# Side-chain swaps in a nanobody against methylated-DNA--protein-cysteine methyltransferase

The target was methylated-DNA--protein-cysteine methyltransferase.

Target sequence: MIEYFDIDSPLGRIRLAAQNGELTGCYFEDQKYYPELTTLWRHNPDCTVLQEAARQLELYFAGQLQRFDLPLAPKGTAFQQEVWSALSDIESGRLSTYQQIANFLGRPRATRAVGAAVGRNPISVIIPCHRVIGGNGSLTGYAGGLNRKQALLELENALL

Starting nanobody, numbered sequentially rather than by an antibody scheme: QVQLVESGGGLVQAGGSLRLSCAASGSISSISSVGWYRQAPGKERELVAAILNLIDKLYYADSVKGRFTISRDNAKNTVYLQMNSLKPEDTAVYYCAALEYYTIRKYWGQGTQVTVSS

A model of the two together, with the target as the first chain:
Amino acid sequence: MIEYFDIDSPLGRIRLAAQNGELTGCYFEDQKYYPELTTLWRHNPDCTVLQEAARQLELYFAGQLQRFDLPLAPKGTAFQQEVWSALSDIESGRLSTYQQIANFLGRPRATRAVGAAVGRNPISVIIPCHRVIGGNGSLTGYAGGLNRKQALLELENALL
Amino acid sequence: QVQLVESGGGLVQAGGSLRLSCAASGSISSISSVGWYRQAPGKERELVAAILNLIDKLYYADSVKGRFTISRDNAKNTVYLQMNSLKPEDTAVYYCAALEYYTIRKYWGQGTQVTVSS
Repeated sequence: MIEYFDIDSPLGRIRLAAQNGELTGCYFEDQKYYPELTTLWRHNPDCTVLQEAARQLELYFAGQLQRFDLPLAPKGTAFQQEVWSALSDIESGRLSTYQQIANFLGRPRATRAVGAAVGRNPISVIIPCHRVIGGNGSLTGYAGGLNRKQALLELENALL
Repeated sequence: QVQLVESGGGLVQAGGSLRLSCAASGSISSISSVGWYRQAPGKERELVAAILNLIDKLYYADSVKGRFTISRDNAKNTVYLQMNSLKPEDTAVYYCAALEYYTIRKYWGQGTQVTVSS
């Protein structure tokens, strides 16, 4: 049973999802790869981990939180999980390139595959895929749209 | 191409005020955010204040909160930095910078000197 509820944010509505007390999803409205609701999903505004995620996101958008502390269980392949784990090490206000992530994983020739995995991040903002950019300084892409990617980086002073 | 021209710097006694202006021209529709930076002698350039258009928020460095106010006049394509209660530590060259959409690259002005005497 996947539990969910929605919150508002300065960048639009966000759907939060959890399973077994761990956060599994954070999705902007209209983003790429938005999950389809199935009968396995239940709206639960009383879900404790989702309430805590919402509280931390509110602080984050207010500029009062730089590091999330939440139990995460993103669903994906082993390779995707490696990539998403590496993303979680990028601090607020810092950037990495797709090549730097590929090098860190010991896969220097896999930059395109890294980019694909970054784009499939199911826990937007909290797993900071927005902090990965092209080697030429281009923001390149973001499942939530480049306007949101740039806004997140501006909030974090990463573009400054 | 975007051009930024700063003005309003000068010499002022501690406790005084100055207002800096940054006039933008050229392809200004490509600008997502505008900010003021400063660089004191022997120090790194630091962000002082910014208008974050995409999230509709203002940023201020802790060292200037409550004393400086950033604002803009869209009709004049100009961003202002009102600097009150100035301290000798505020002495620096102040630069206006504009961030273009979808890249980390910025346009910079040539800077304006602010000197605060005790």

Every structure and effect described here came from a computed model of the interface, not from measurement.

## Candidate 1: Tyr102Gln

Following Tyr102Gln in CDR3, the complex was predicted to be less stable. The tyrosine had lain against target Leu146 and Asn147 and hydrogen-bonded to the latter, while its backbone bonded to target Leu139 and Gln150. The glutamine variant could not be placed reliably, suggesting that the ring helped seat the loop. The starting design remained the parent sequence.

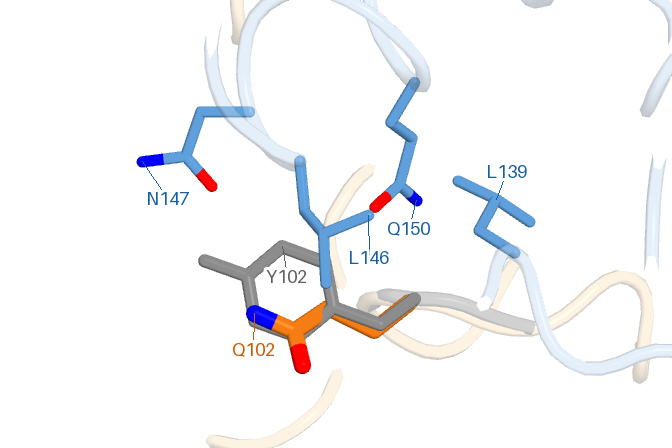
Tyr102Gln, with the old side chain in gray, the new one in orange, and target Leu139, Leu146, Asn147 and Gln150 in blue. The close-ups each come from a single predicted structure, whose polar contacts are dashed; the text goes by what most predictions agree on, which may be fewer bonds.

## Candidate 2: Asn53Pro

Within CDR2, Asn53Pro greatly increased predicted affinity. Both residues only grazed target Glu154, but binder Leu54 and Ile55 now settled against that glutamate, and Ile55 added a backbone hydrogen bond to it. Proline restricts the backbone, so it may have held the loop in a shape that presented its neighbors better. The swap was carried forward.

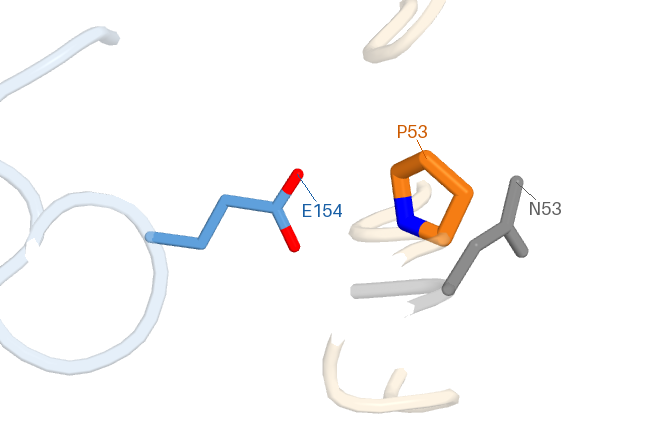
Asn53Pro beside target Glu154.

## Candidate 3: Leu52Tyr

Introduced into the parent sequence, Leu52Tyr produced a gain in modelled binding. The CDR2 leucine had rested on target Glu154. Tyrosine kept that contact, reached target Asn157 and Leu160, and hydrogen-bonded to Asn157. Binder Tyr37 also gained a bond to the target's Leu160 backbone, and binder Tyr59 recovered its starting contact with Asn157. A long ring with a polar tip seemed to suit this mixed surface, and it was kept.

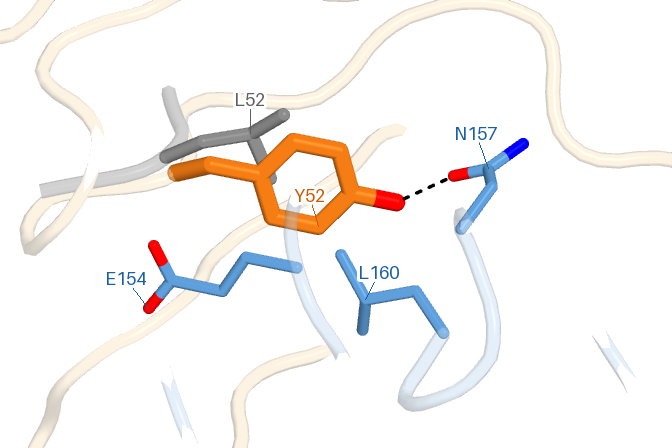
Leu52Tyr with target Glu154, Asn157 and Leu160.

## Candidate 4: Tyr101Phe

After Tyr101Phe in CDR3, the computed complex was far less stable, and the swap was dropped. The tyrosine had only brushed target Gln150, yet removing its hydroxyl left no dependable binding geometry. The target contacts did not explain so large a loss.

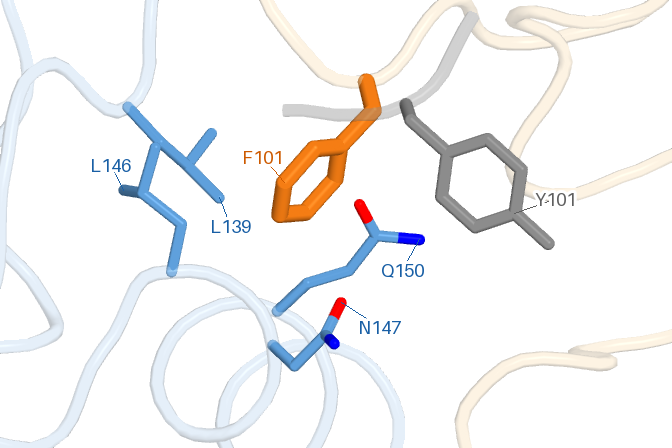
Tyr101Phe laid onto the parent's pose, near target Leu139, Leu146, Asn147 and Gln150.

## Candidate 5: Ile104Val

The CDR3 swap Ile104Val left predicted affinity about the same. Valine gave up target Leu95 but still met Ile133 and Gly137, and it preserved the main-chain hydrogen bond with Gly137. The reach of isoleucine's extra carbon apparently mattered little. The parent sequence retained Ile104.

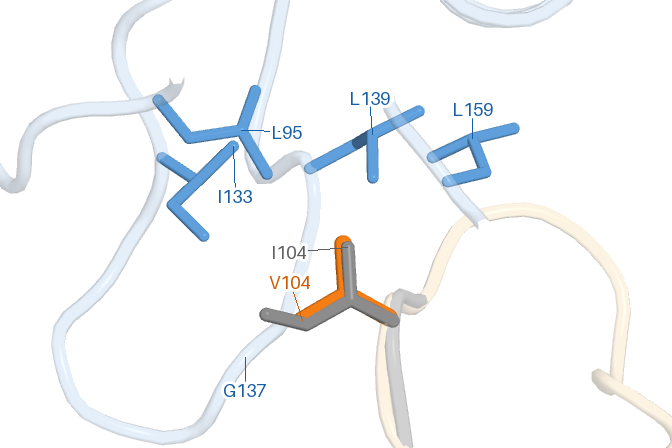
Ile104Val among target Leu95, Ile133, Gly137, Leu139 and Leu159.

## Candidate 6: Arg105Tyr

Placed in the parent sequence, Arg105Tyr brought a loss in predicted binding. The CDR3 arginine had hydrogen-bonded to the backbone of target Asn136. Tyrosine leaned on target Leu160 instead, and binder Lys106 lost its bond to the target's Leu159 backbone. The new nonpolar contact probably could not repay the lost polar ones, and arginine stayed.

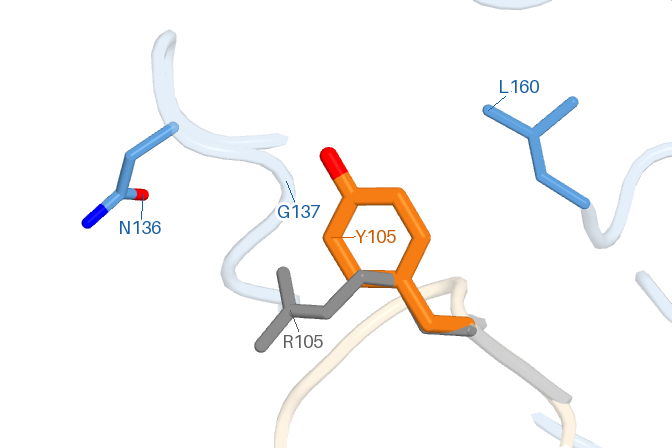
Arg105Tyr, with the old binder laid onto the new pose, near target Asn136, Gly137 and Leu160.

## Candidate 7: Lys106Asp

With Lys106Asp, the complex was predicted to be much less stable. The CDR3 lysine had run alongside target Leu160 and bonded to the backbone of target Leu159, whereas the variant had no trustworthy pose. Aspartate is short and cannot donate such a bond, and its negative charge may have been unwelcome near the end of the target chain. Lysine was retained.

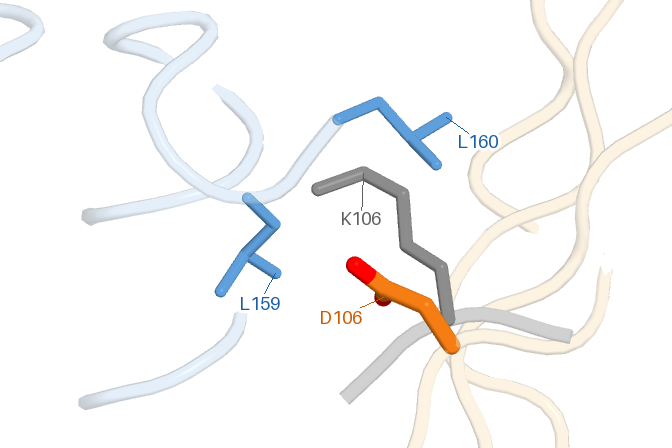
Lys106Asp laid onto the parent's pose, beside target Leu159 and Leu160.

## Candidate 8: Leu54Ile, Lys57Ile and Leu99Val

Together, Leu54Ile, Lys57Ile and Leu99Val increased the binder's computed affinity. In CDR2, Ile54 kept leucine's contacts with target Asn147, Gln150, Ala151 and Glu154, including the backbone bond to Glu154. Lys57 had scarcely reached target Phe61, whereas Ile57 sat against target Leu155. In CDR3, the shorter Val99 drew back from target Leu159 and Leu160, and binder Lys106 lost its bond to Leu159.

The new hydrophobic contact at position 57 was a plausible source of the gain, but no swap was tested alone. All three entered the parent sequence.

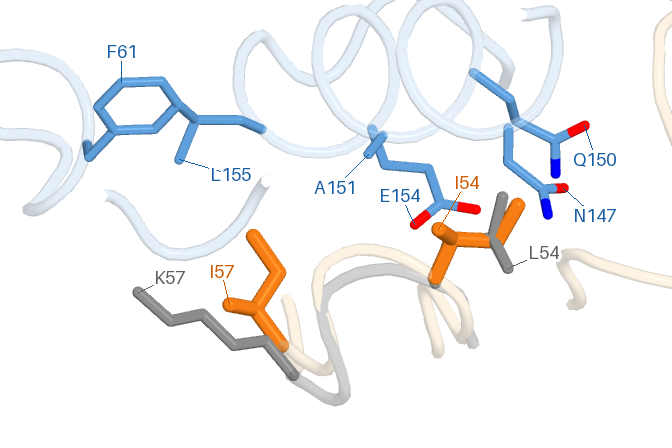
Leu54Ile and Lys57Ile with target Phe61, Asn147, Gln150, Ala151, Glu154 and Leu155.

## Candidate 9: Tyr52Lys

In the new parent sequence, Tyr52Lys weakened modelled binding and was set aside. Lysine still met target Glu154 and bonded to Asn157, even adding a bond to the Glu154 backbone, but it lacked the ring's packing against Asn157 and Leu160. Binder Ile57 and Tyr59 came away from target Leu155 and Asn157, respectively. Binder Tyr37 traded its bond to Leu160 for simple contact, while binder Lys106 regained its bond to target Leu159. The added hydrogen bonds apparently did not make up for the looser fit.

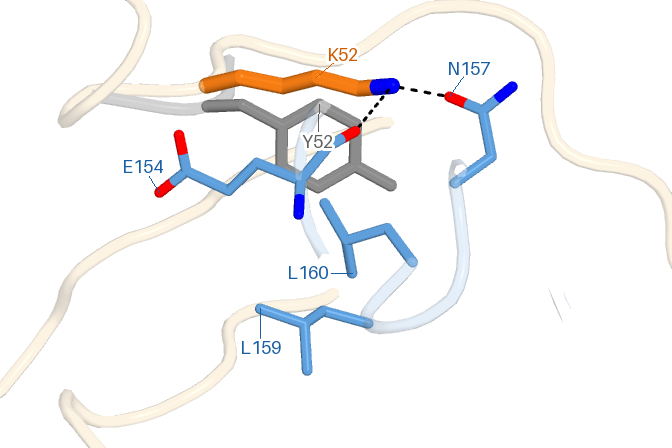
Tyr52Lys with target Glu154, Asn157, Leu159 and Leu160.

## Candidate 10: Thr103Tyr

Following Thr103Tyr in CDR3, the predicted stability of the complex fell sharply. Threonine had hydrogen-bonded to the backbone of target Gly137, and the variant could not be positioned with any certainty. Tyrosine carries its hydroxyl much farther out and was probably too bulky where the two loops ran close together. Thr103 stayed.

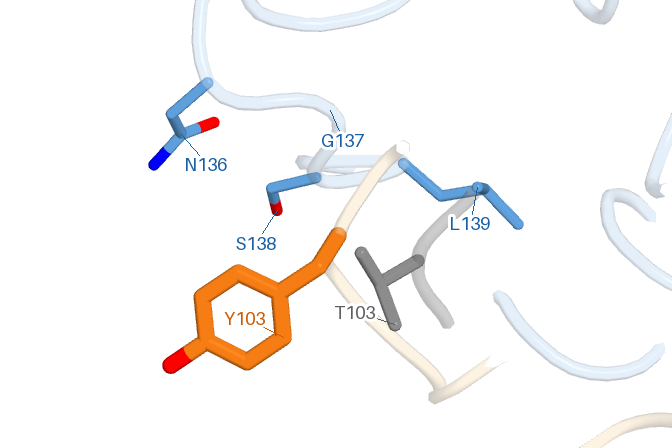
Tyr103 in place of Thr103, laid onto the parent's pose beside target Asn136, Gly137, Ser138 and Leu139.

## Candidate 11: Tyr52Leu

The reversion Tyr52Leu greatly decreased predicted affinity and was not kept. Leucine touched target Glu154 and Leu160 but lost Asn157, and binder Ile54 lost its backbone bond to Glu154. In CDR1, Ser32 and Ser33 left target Gln150 and Leu160 to bond with Glu154, while binder Ile55 picked up target Pro10. The tyrosine thus seemed to organize neighboring contacts as well as supply its own.

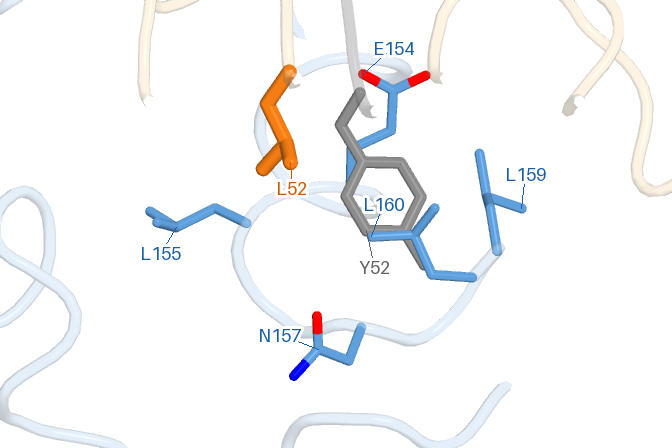
Tyr52Leu with target Glu154, Leu155, Asn157, Leu159 and Leu160.

## Candidate 12: Pro53Leu

Introduced into the parent sequence, Pro53Leu produced a large loss in computed binding. Both residues made only glancing contact with target Glu154, so the contacts offered no explanation. With asparagine and leucine both far behind proline, an effect on loop shape remained the likeliest reading. Proline was retained.

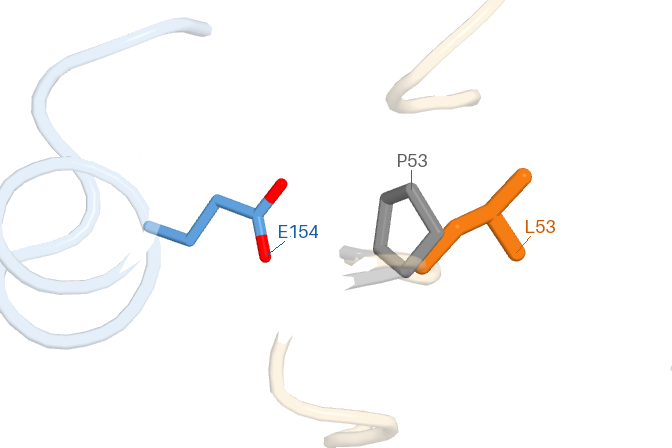
Pro53Leu beside target Glu154.

## Candidate 13: Tyr52Leu, Tyr102Gly and Thr103Ser

After Tyr52Leu, Tyr102Gly and Thr103Ser, the modelled complex was far less stable, and the set was discarded. Leu52 met target Glu154 and Leu155 but not Asn157 or Leu160. Gly102 preserved the backbone bonds to target Leu139 and Gln150 while surrendering all of the ring's contacts, and Ser103 lost the bond to target Gly137. Binder Ser32 and Ser33 again turned toward Glu154. Since Tyr52Leu alone had been very costly, the share of the CDR3 swaps was unclear.

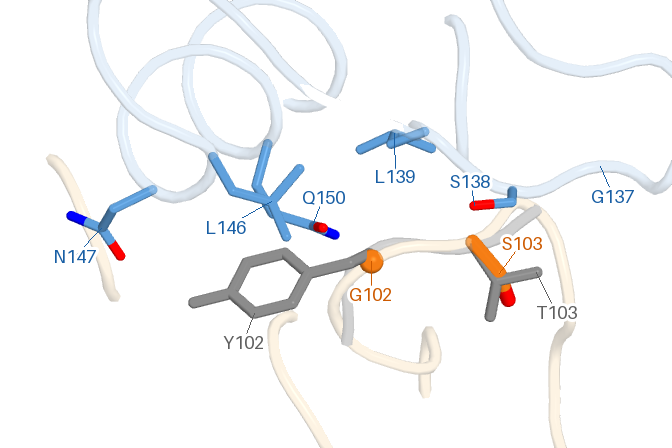
Tyr102Gly and Thr103Ser with target Gly137, Ser138, Leu139, Leu146, Asn147 and Gln150.

## Candidate 14: Tyr59Gln, Tyr102Asn and Thr103Ser

Combining Tyr59Gln, Tyr102Asn and Thr103Ser sharply lowered expected affinity. In CDR2, Gln59 hardly reached target Asn157, where the tyrosine had rested. Asn102 kept its backbone bonds and its contact with target Leu146 but lost Asn147, while Ser103 this time held the bond to target Gly137. Binder Tyr52, Ile54 and Ile57 also lost packing against target Asn157, Asn147 and Leu155, respectively. Removing two rings may have loosened the interface, though the swaps could not be separated. None was kept.

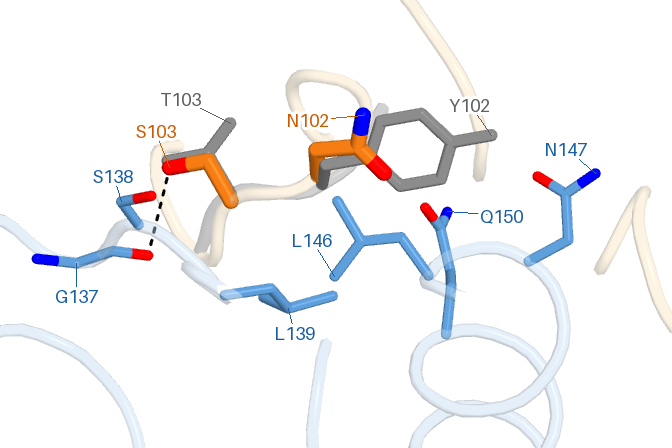
Tyr102Asn and Thr103Ser with target Gly137, Ser138, Leu139, Leu146, Asn147 and Gln150.

## Candidate 15: Ile54Leu, Thr103His and Lys106Ile

Added to the parent sequence, Ile54Leu, Thr103His and Lys106Ile caused a large loss in predicted binding. The original residues had engaged the target helix from Asn147 to Glu154, the target's Gly137 backbone and its Leu160, respectively. No reliable arrangement emerged for the variant. Histidine may have crowded position 103, as tyrosine seemed to, but the cause was not isolated. The parent sequence stood.

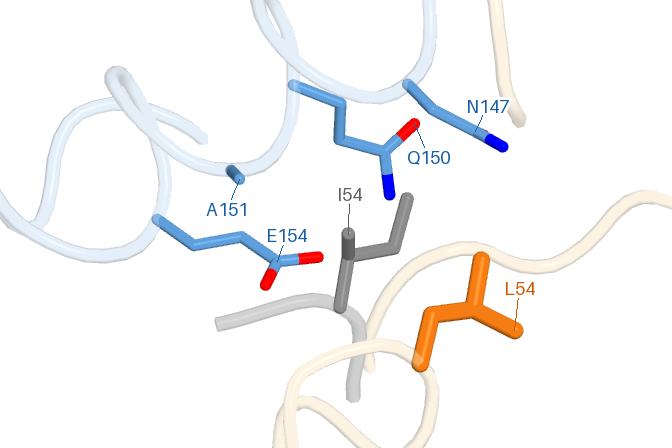
Ile54Leu laid onto the parent's pose, with target Asn147, Gln150, Ala151 and Glu154.

## Candidate 16: Val34Met, Tyr52Leu and Ile54Leu

With Val34Met, Tyr52Leu and Ile54Leu, the complex was computed to be much less stable, and the candidate was dropped. The binder shifted, leaving Leu52 with only target Glu154, and Leu54 with only target Gln150 and Ala151. Binder positions 54 and 55 both lost their backbone bonds to Glu154. In CDR1, Val34 had skimmed target Leu160, and methionine found no lasting contact. Losing Tyr52 could have been enough to account for the result.

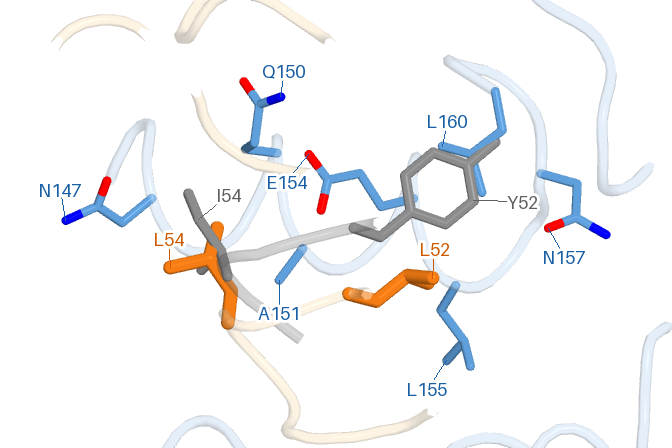
Ile54Leu and Tyr52Leu with target Asn147, Gln150, Ala151, Glu154, Leu155, Asn157 and Leu160.

## Candidate 17: Ser33Pro, Val34Phe and Val99Tyr

Within the binder, Ser33Pro, Val34Phe and Val99Tyr greatly decreased predicted affinity. Pro33 gave up serine's contact with target Leu160, and Phe34 found no consistent partner on the target. Tyr99 pressed against target Leu159 and Leu160, which valine had only grazed, and binder Ile31, Thr103 and Ile104 gained contacts. However, framework Tyr37 and Leu47 let go of Leu160, and binder Ser32 lost its bond to target Gln150. The swaps may together have dislodged the target's terminal leucine, and none was carried forward.

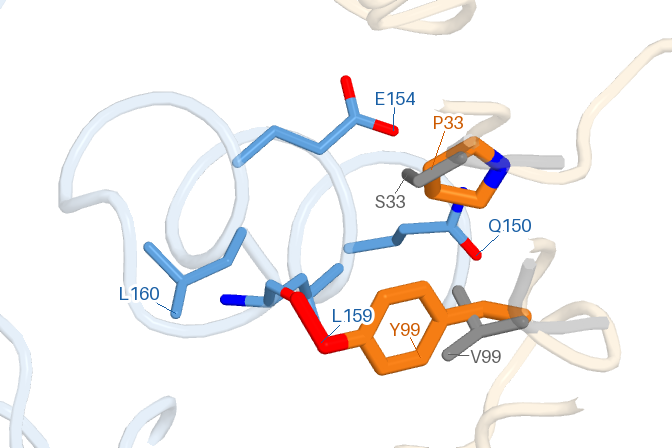
Ser33Pro and Val99Tyr with target Gln150, Glu154, Leu159 and Leu160.

## The final design

Candidate 8 was the best overall, carrying Leu52Tyr, Asn53Pro, Leu54Ile, Lys57Ile and Leu99Val. Its predicted binding was far better than that of the starting design, and its interface was modelled with confidence.

Final sequence: QVQLVESGGGLVQAGGSLRLSCAASGSISSISSVGWYRQAPGKERELVAAIYPIIDILYYADSVKGRFTISRDNAKNTVYLQMNSLKPEDTAVYYCAAVEYYTIRKYWGQGTQVTVSS

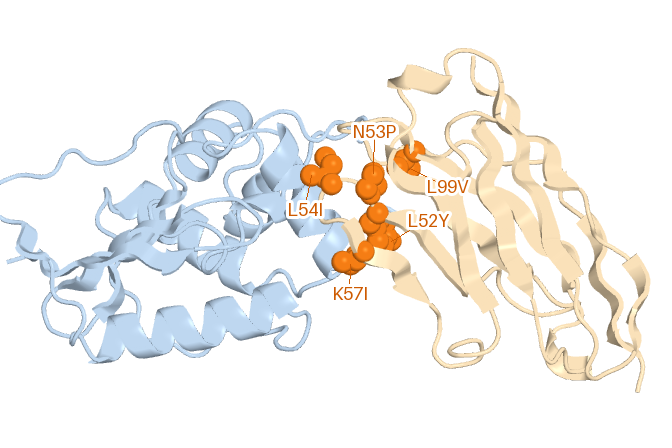
The whole final complex, with the target in pale blue, the binder in pale orange and the side chains that differ from the start as orange spheres.

## What the predictions favored

In CDR2, the predictions favored a polar-tipped aromatic at position 52, where tyrosine spanned target Glu154, Asn157 and Leu160, followed by proline at 53, probably for loop shape. Branched hydrophobic residues at 54, 55 and 57 covered the target helix from Asn147 to Leu155, and binder Tyr59 rested on target Asn157.

In CDR3, they favored tyrosine at 102 against target Leu146 and Asn147, a small hydroxyl-bearing threonine at 103, and either isoleucine or valine at 104. This stretch hydrogen-bonded to the target backbone at Gly137 and Leu139. Long, positively charged residues fared better than the replacements tried at 105 and 106, and Tyr101 was preferred for reasons the contacts did not reveal. Binder Ser33, Tyr37, Leu47, Tyr52 and Lys106 together surrounded target Leu160.

The swaps to avoid, by these predictions, were leucine or lysine at 52, loss of Pro53, phenylalanine at 101, glutamine at 102, a bulky ring at 103, tyrosine at 105 and an acid at 106. Slight contact with the target did not make a position safe to change, as binder positions 53 and 101 both showed.